# Fitting a minibinder to the ribosomal processing protease Prp

How does a binder grip a surface where acidic side chains surround exposed hydrophobic ones? It has to cover the nonpolar groups while supplying partners for the polar groups it shields from water. That is the problem at this site on Prp, the ribosomal processing cysteine protease from Anaerococcus.

Target sequence: MIDVTLLIKKEKRLGFAIKGHANFDQHGYDIVCAAVSILSYTAVNTLDYYEIDFDFFDDENEMKVSLKNSNEKSEIILNNFEIGIKTLLTNYNEYVNLNYREV

Starting binder: MSREERRERQRRRMLRSMERRLRREGRRRAPIFDALGFDVETVIGSPEAAEAFLRAVIRSPLSPEEKADALLFGLAVANLQRLRARVEADQ

Here is the predicted structure of the unmutated complex.
Amino acid sequence: MIDVTLLIKKEKRLGFAIKGHANFDQHGYDIVCAAVSILSYTAVNTLDYYEIDFDFFDDENEMKVSLKNSNEKSEIILNNFEIGIKTLLTNYNEYVNLNYREV
Amino acid sequence: MSREERRERQRRRMLRSMERRLRREGRRRAPIFDALGFDVETVIGSPEAAEAFLRAVIRSPLSPEEKADALLFGLAVANLQRLRARVEADQ
């Protein structure tokens, strides 16, 4: 199960965290892992492209991207990421989970 | 440190993280790489090899599920290649 957590403060998106353990016995898991990687790497690269300040953390168990402040562009980028994860949930909810955490 | 210098350092951290994660994910796909005659490390490290890998997947007799998996992995590698190019441009 891949656990995706969206970081929220007063209804603004301030980042996301991805934790996950591969279940290599299931075909759909590898596809979902790759899709989550595409979505997360694209989101991070887009934040960087627009020069949005964020902190990047990776300790092999969790990859986390966090912003101190939101702006119009970061809201759009993180909302796009959220929509992408929700799209995966439609057909792959056995392999990916979306949670929300107040920060 | 300047704002730009902090961003450059962060890009390098992100690149190392993506490389490590994609190497691990690529190793999980060893049968696909072996079947197509590609080395995971070379595909991750070379834009030309990554493009060749994607083309080989398309032409292959792999199952539709294996093709979908390999193509999605290749797109994740493409994201890494964009970041690597940005890091190199920070010179």

The 91-residue minibinder meets Prp through two helices. Its arginine-rich helix 1 runs past the target's acidic D30, D48, D53 and D58 and aromatic Y41, F54 and F56, while helix 4 lies along target residues I31 to N45.

All structures and outcomes here come from computer prediction, and none was measured experimentally. Each design makes changes to the working design, the best binder so far.

## L to P at position 72

Proline at this helix 4 position ranks worse than the start and is dropped. The binder's L72 rests against target I31 and I38, whereas proline reaches only target A34. Lost hydrophobic cover may be responsible, as may proline's tendency to disrupt helices.

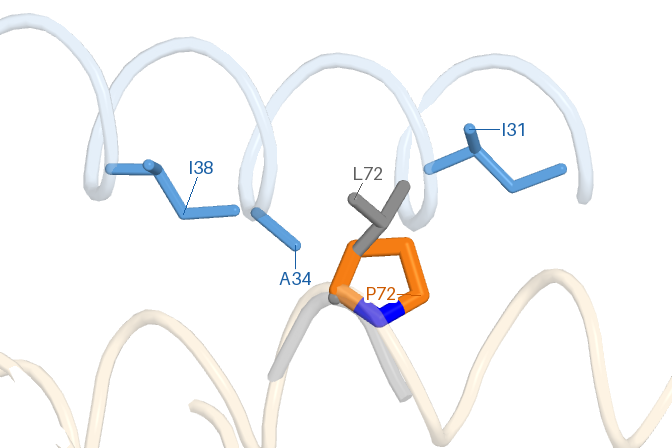
L to P at position 72, with the old side chain in gray, the new one in orange, and target I31, A34 and I38 in blue. Dashes in these pictures mark polar contacts in a single prediction; a bond that most other predictions lack is treated as absent in the text.

## S to H at position 17

This helix 1 change also ranks worse. Like serine, histidine touches target F56 and hydrogen-bonds to target D58, and it extends to target M63. However, the binder's R21 loses its salt bridge to that aspartate, suggesting that the ring crowds a useful neighbor.

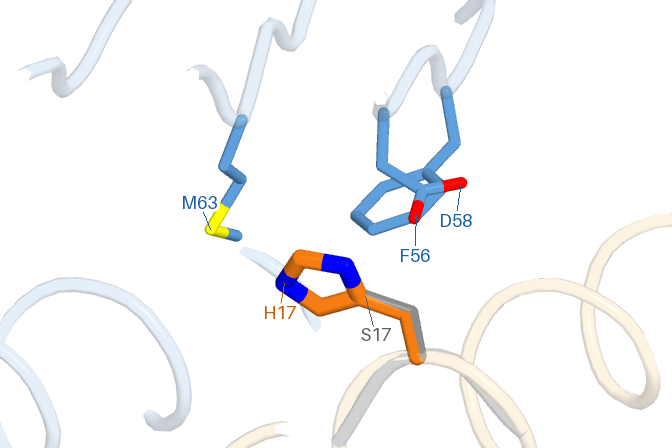
S to H at position 17, beside target F56, D58 and M63.

## L to Y at position 22 and L to F at position 83

With both aromatic residues, the design ranks worse. Y22 keeps leucine's contact with target Y41, and F83 sits more firmly against target N45. Elsewhere, binder N79 loses its contacts with target I38 and Y41, and binder R3 its salt bridge to target D53. The added bulk may shift the fit.

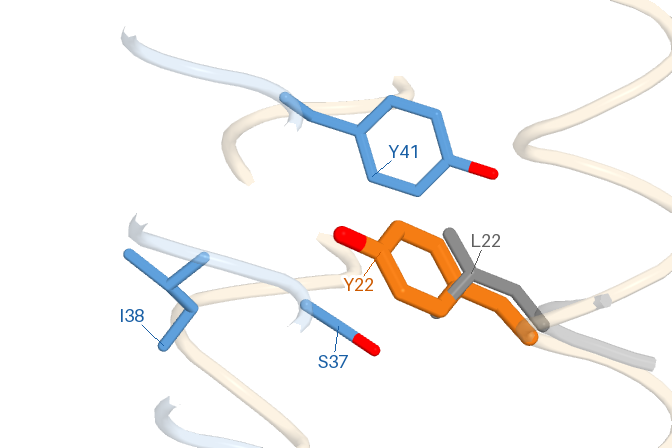
L to Y at position 22, near target S37, I38 and Y41.

## N to E at position 79

Glutamate here ranks far better, giving a new working design. On helix 4, N79 hydrogen-bonds to target T42 and the backbone of target I38, and its own backbone bonds to target N45. E79 gives up the I38 bond but stays against target Y41, packs against T42 and adds a second bond to N45. Its longer reach probably suits this neutral polar patch, despite the target's overall acidity.

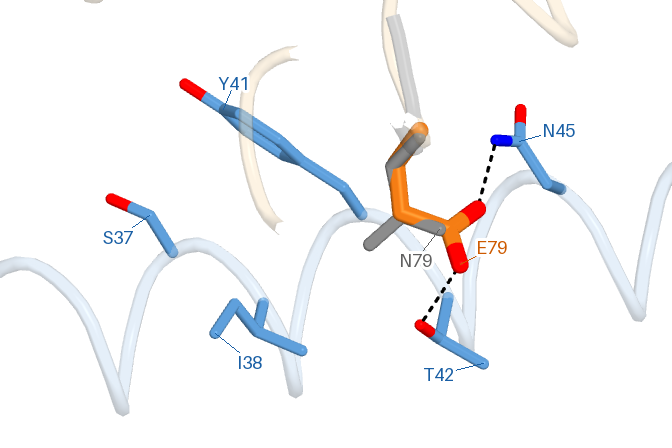
N to E at position 79, among target S37, I38, Y41, T42 and N45.

## R to F at position 24 and L to R at position 72

The ranking stays about the same, and neither change is kept. R24 only grazes the target, and F24 finds no stable partner. R72 covers target I31 and I38 as leucine does, so its long aliphatic stem may stand in for a hydrophobic side chain.

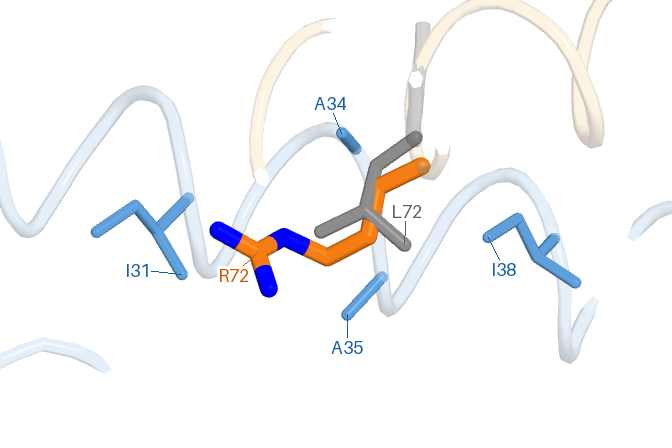
L to R at position 72, with target I31, A34, A35 and I38.

## F to Y at position 73 and L to G at position 75

This pair ranks better and is carried forward. Either ring at position 73 merely brushes target A34, and glycine surrenders most of leucine's contact with target I38. Meanwhile, binder A76 settles against target S37 and I38, and binder L72 reaches target A34. Removing bulk may let helix 4 sit closer, though neither change is tested alone.

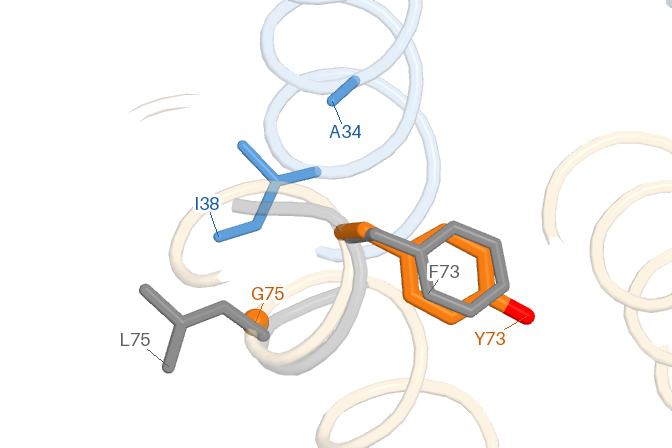
L to G at position 75 and F to Y at position 73, near target A34 and I38.

## E to Q at position 25 and L to K at position 71

Together these rank better, and both join the working design. On helix 1, Q25 preserves glutamate's hydrogen bond to target S37 and adds contact with target C33, while binder R29 now packs against target D30. Removing a negative charge near that aspartate plausibly helps. Neither residue at position 71 steadily touches the target, but an indirect contribution remains possible.

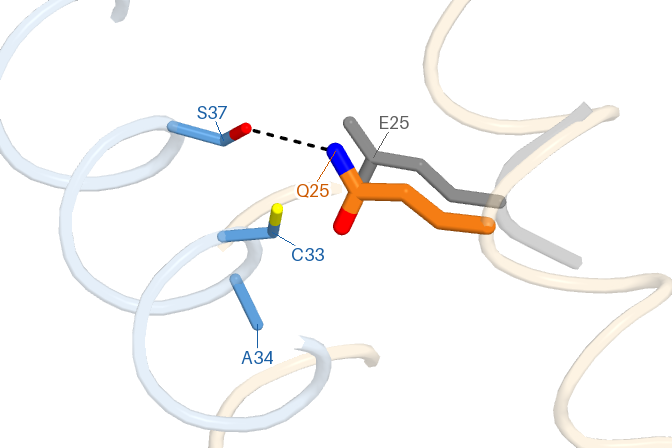
E to Q at position 25, facing target C33, A34 and S37.

## E to H at position 79 and L to N at position 83

The resulting design ranks far worse. H79 still hydrogen-bonds to target T42 and touches target I38, but it lacks glutamate's bonds to target N45 and its packing against target Y41. Position 83 stays at the fringe of the interface, making the loss of E79 the likelier cause.

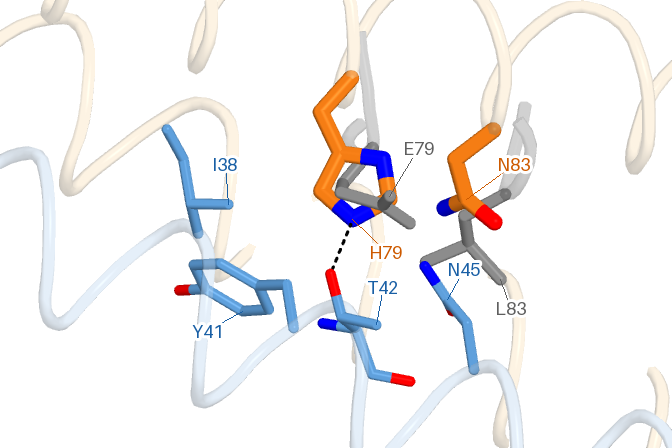
E to H at position 79 and L to N at position 83, with target I38, Y41, T42 and N45.

## R to Y at position 13 and M to I at position 14

This design ranks about level with the working design, which stays in place. I14 occupies methionine's patch of target V44, F54 and F56. Y13 leans on target F56, which arginine only skims, and bonds to the backbone of target D58. Extra contacts do not guarantee a better ranking.

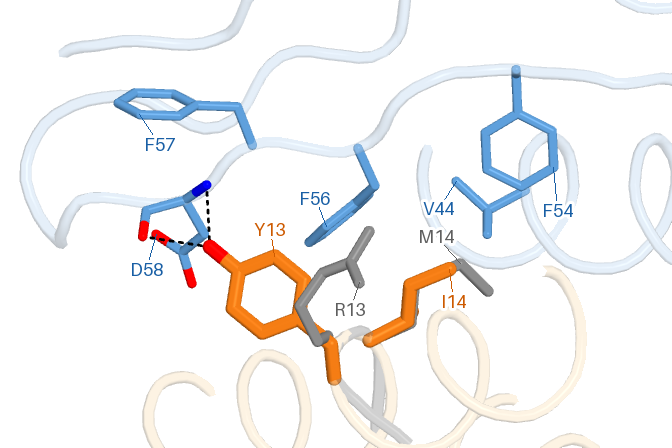
M to I at position 14 and R to Y at position 13, by target V44, F54, F56, F57 and D58.

## R to N at position 3 and R to Y at position 29

Replacing these two arginines ranks worse. N3 loses the salt bridge to target D53 and the bond to the backbone of target E51, while Y29 loses the bond to the backbone of target D30. Both ends of helix 1 give up a polar attachment, and either loss could matter.

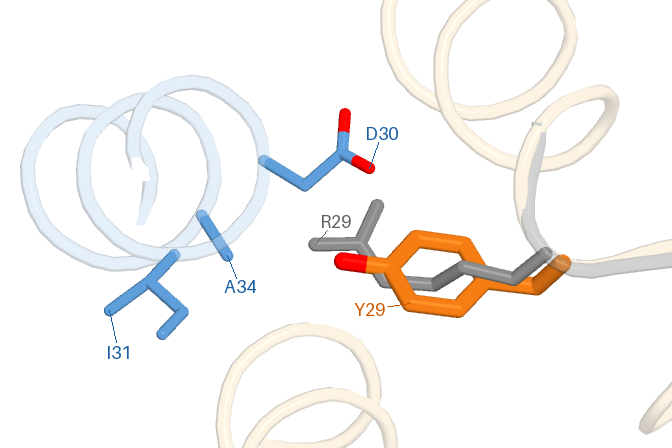
R to Y at position 29, near target D30, I31 and A34.

## A to S at position 76 and L to I at position 83

These helix 4 changes rank worse. Serine trades alanine's contact with target S37 for contact with target Y41 and a bond to the backbone of target I38. I83 remains peripheral. On helix 1, binder R7 and Q10 each lose a bond to the target's backbone, so a local gain may come at a distant cost.

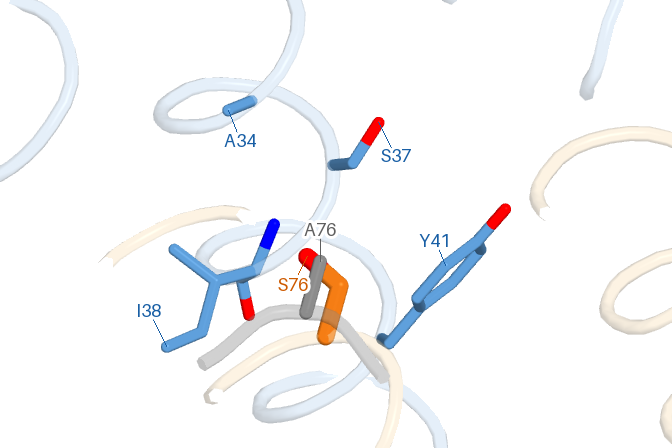
A to S at position 76, among target A34, S37, I38 and Y41.

## R to M at positions 11 and 28

The double methionine design ranks far worse. Binder R11 and R28 form salt bridges with target D48 and D30, respectively, whereas the methionines hardly meet the target. Methionine is long but uncharged, which suggests that charge matters at one or both positions.

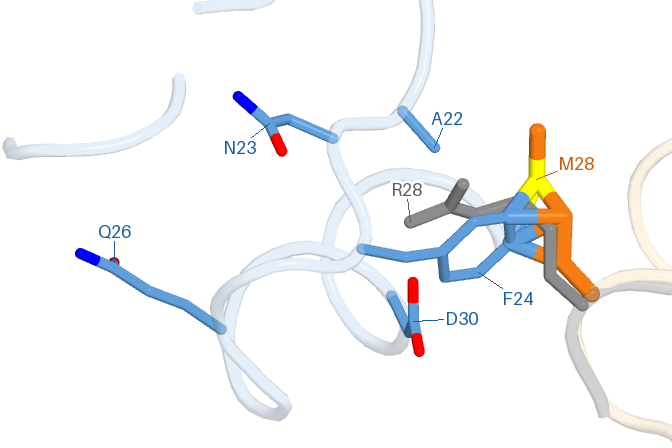
R to M at position 28, with target A22, N23, F24, Q26 and D30.

## E to Q at position 65

This change leaves the ranking essentially unmoved and is not adopted. From helix 4, both side chains touch and hydrogen-bond to target H27, so the interaction appears not to need a charge.

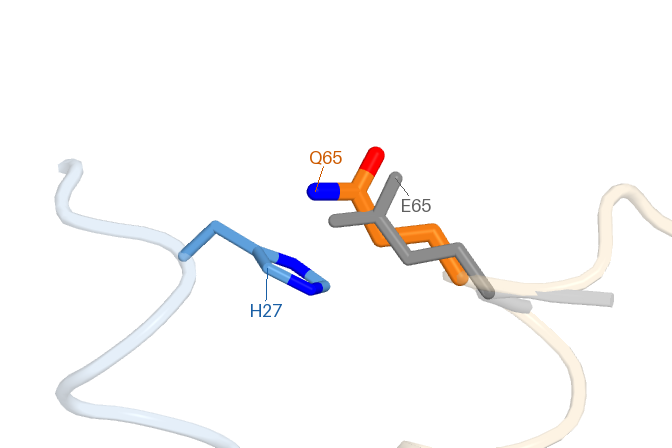
E to Q at position 65, beside target H27.

## Q to H at position 10 and R to K at position 21

The combination ranks worse. Q10 lies against target F54 and F56 and hydrogen-bonds to both backbones, while histidine keeps only the bond to F54. K21 retains arginine's salt bridge to target D58, so losing the flexible amide at position 10 seems the more probable cause.

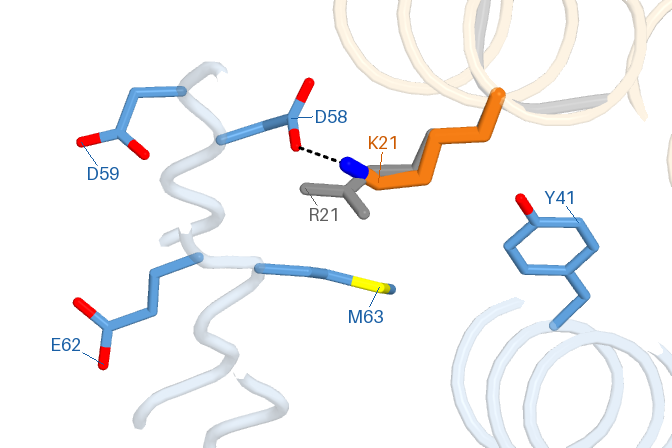
R to K at position 21, near target Y41, D58, D59, E62 and M63.

## M to Y at position 14

Tyrosine ranks far worse. It keeps methionine's contacts with target V44 and F56 but leaves target F54 for Y41, and binder Q10 loses its bond to the F54 backbone. Since the design containing I14 holds its rank, this patch probably accepts aliphatic side chains more readily than a large, polar-tipped ring.

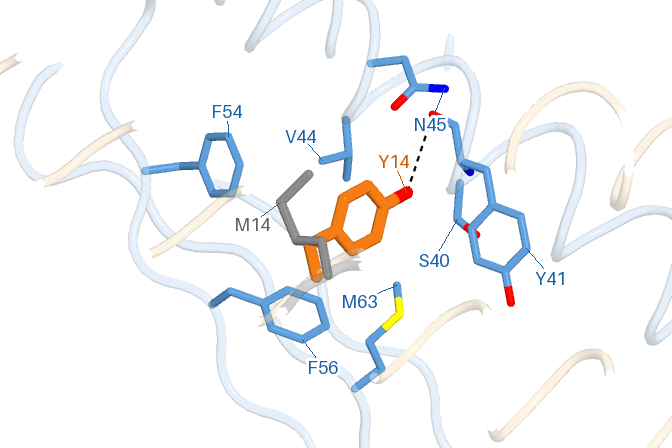
M to Y at position 14, among target S40, Y41, V44, N45, F54, F56 and M63.

## R to Y at position 29 and R to K at position 86

This pairing ranks worse. On helix 4, K86 maintains the salt bridge to target D48, but Y29 again forfeits the bond to the backbone of target D30. Two setbacks sharing Y29 point toward arginine's value there, although neither isolates it.

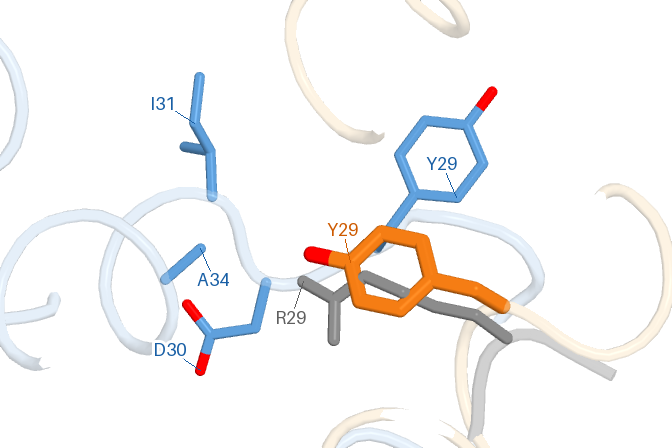
R to Y at position 29, alongside target D30, I31 and A34 and the target's own Y29.

## Q to V at position 25

With valine, the design ranks far worse. Glutamine's hydrogen bond to target S37 disappears, little contact with target C33 remains, and binder R29 stops packing against target D30. Valine is short, nonpolar and less comfortable in helices, any of which could contribute.

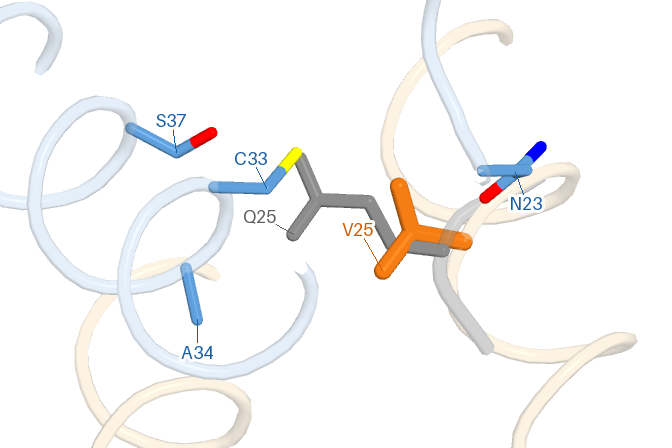
Q to V at position 25, facing target N23, C33, A34 and S37.

## The final design

The best design carries E to Q at position 25, L to K at 71, F to Y at 73, L to G at 75 and N to E at 79. It ranks far better than the start, and its interface is predicted with confidence.

Final binder: MSREERRERQRRRMLRSMERRLRRQGRRRAPIFDALGFDVETVIGSPEAAEAFLRAVIRSPLSPEEKADAKLYGGAVAELQRLRARVEADQ

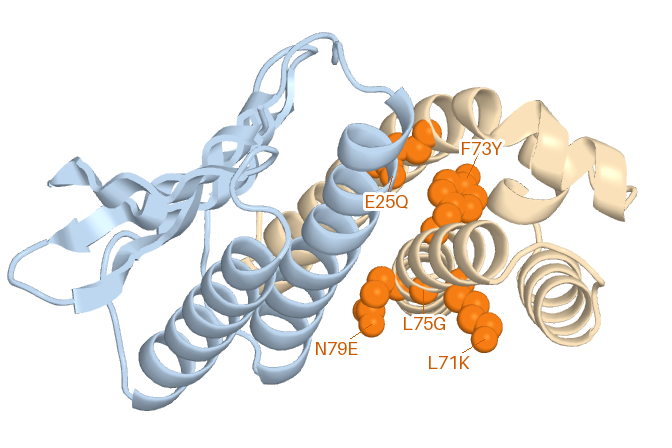
The final complex, with the target in pale blue, the binder in pale orange and the changed side chains as orange spheres.

## What Prp wants from a binder

On helix 4, the predictions most clearly favor glutamate at position 79, hydrogen-bonded to target T42 and N45. They also favor a side chain at 72 long enough to cover target I38, and glycine at 75 together with tyrosine at 73.

On helix 1, they favor glutamine at 25 for target C33 and S37, an aliphatic residue at 14 for target V44, F54 and F56, and probably glutamine at 10 for the adjacent backbone. Arginines at 3, 11, 28 and 29 appear to suit the acidic surroundings, though that evidence comes from paired changes.

The predictions argue against proline at binder position 72, tyrosine at 14, histidine at 17 and valine at 25, and they suggest caution wherever a new contact costs a neighbor its polar partner.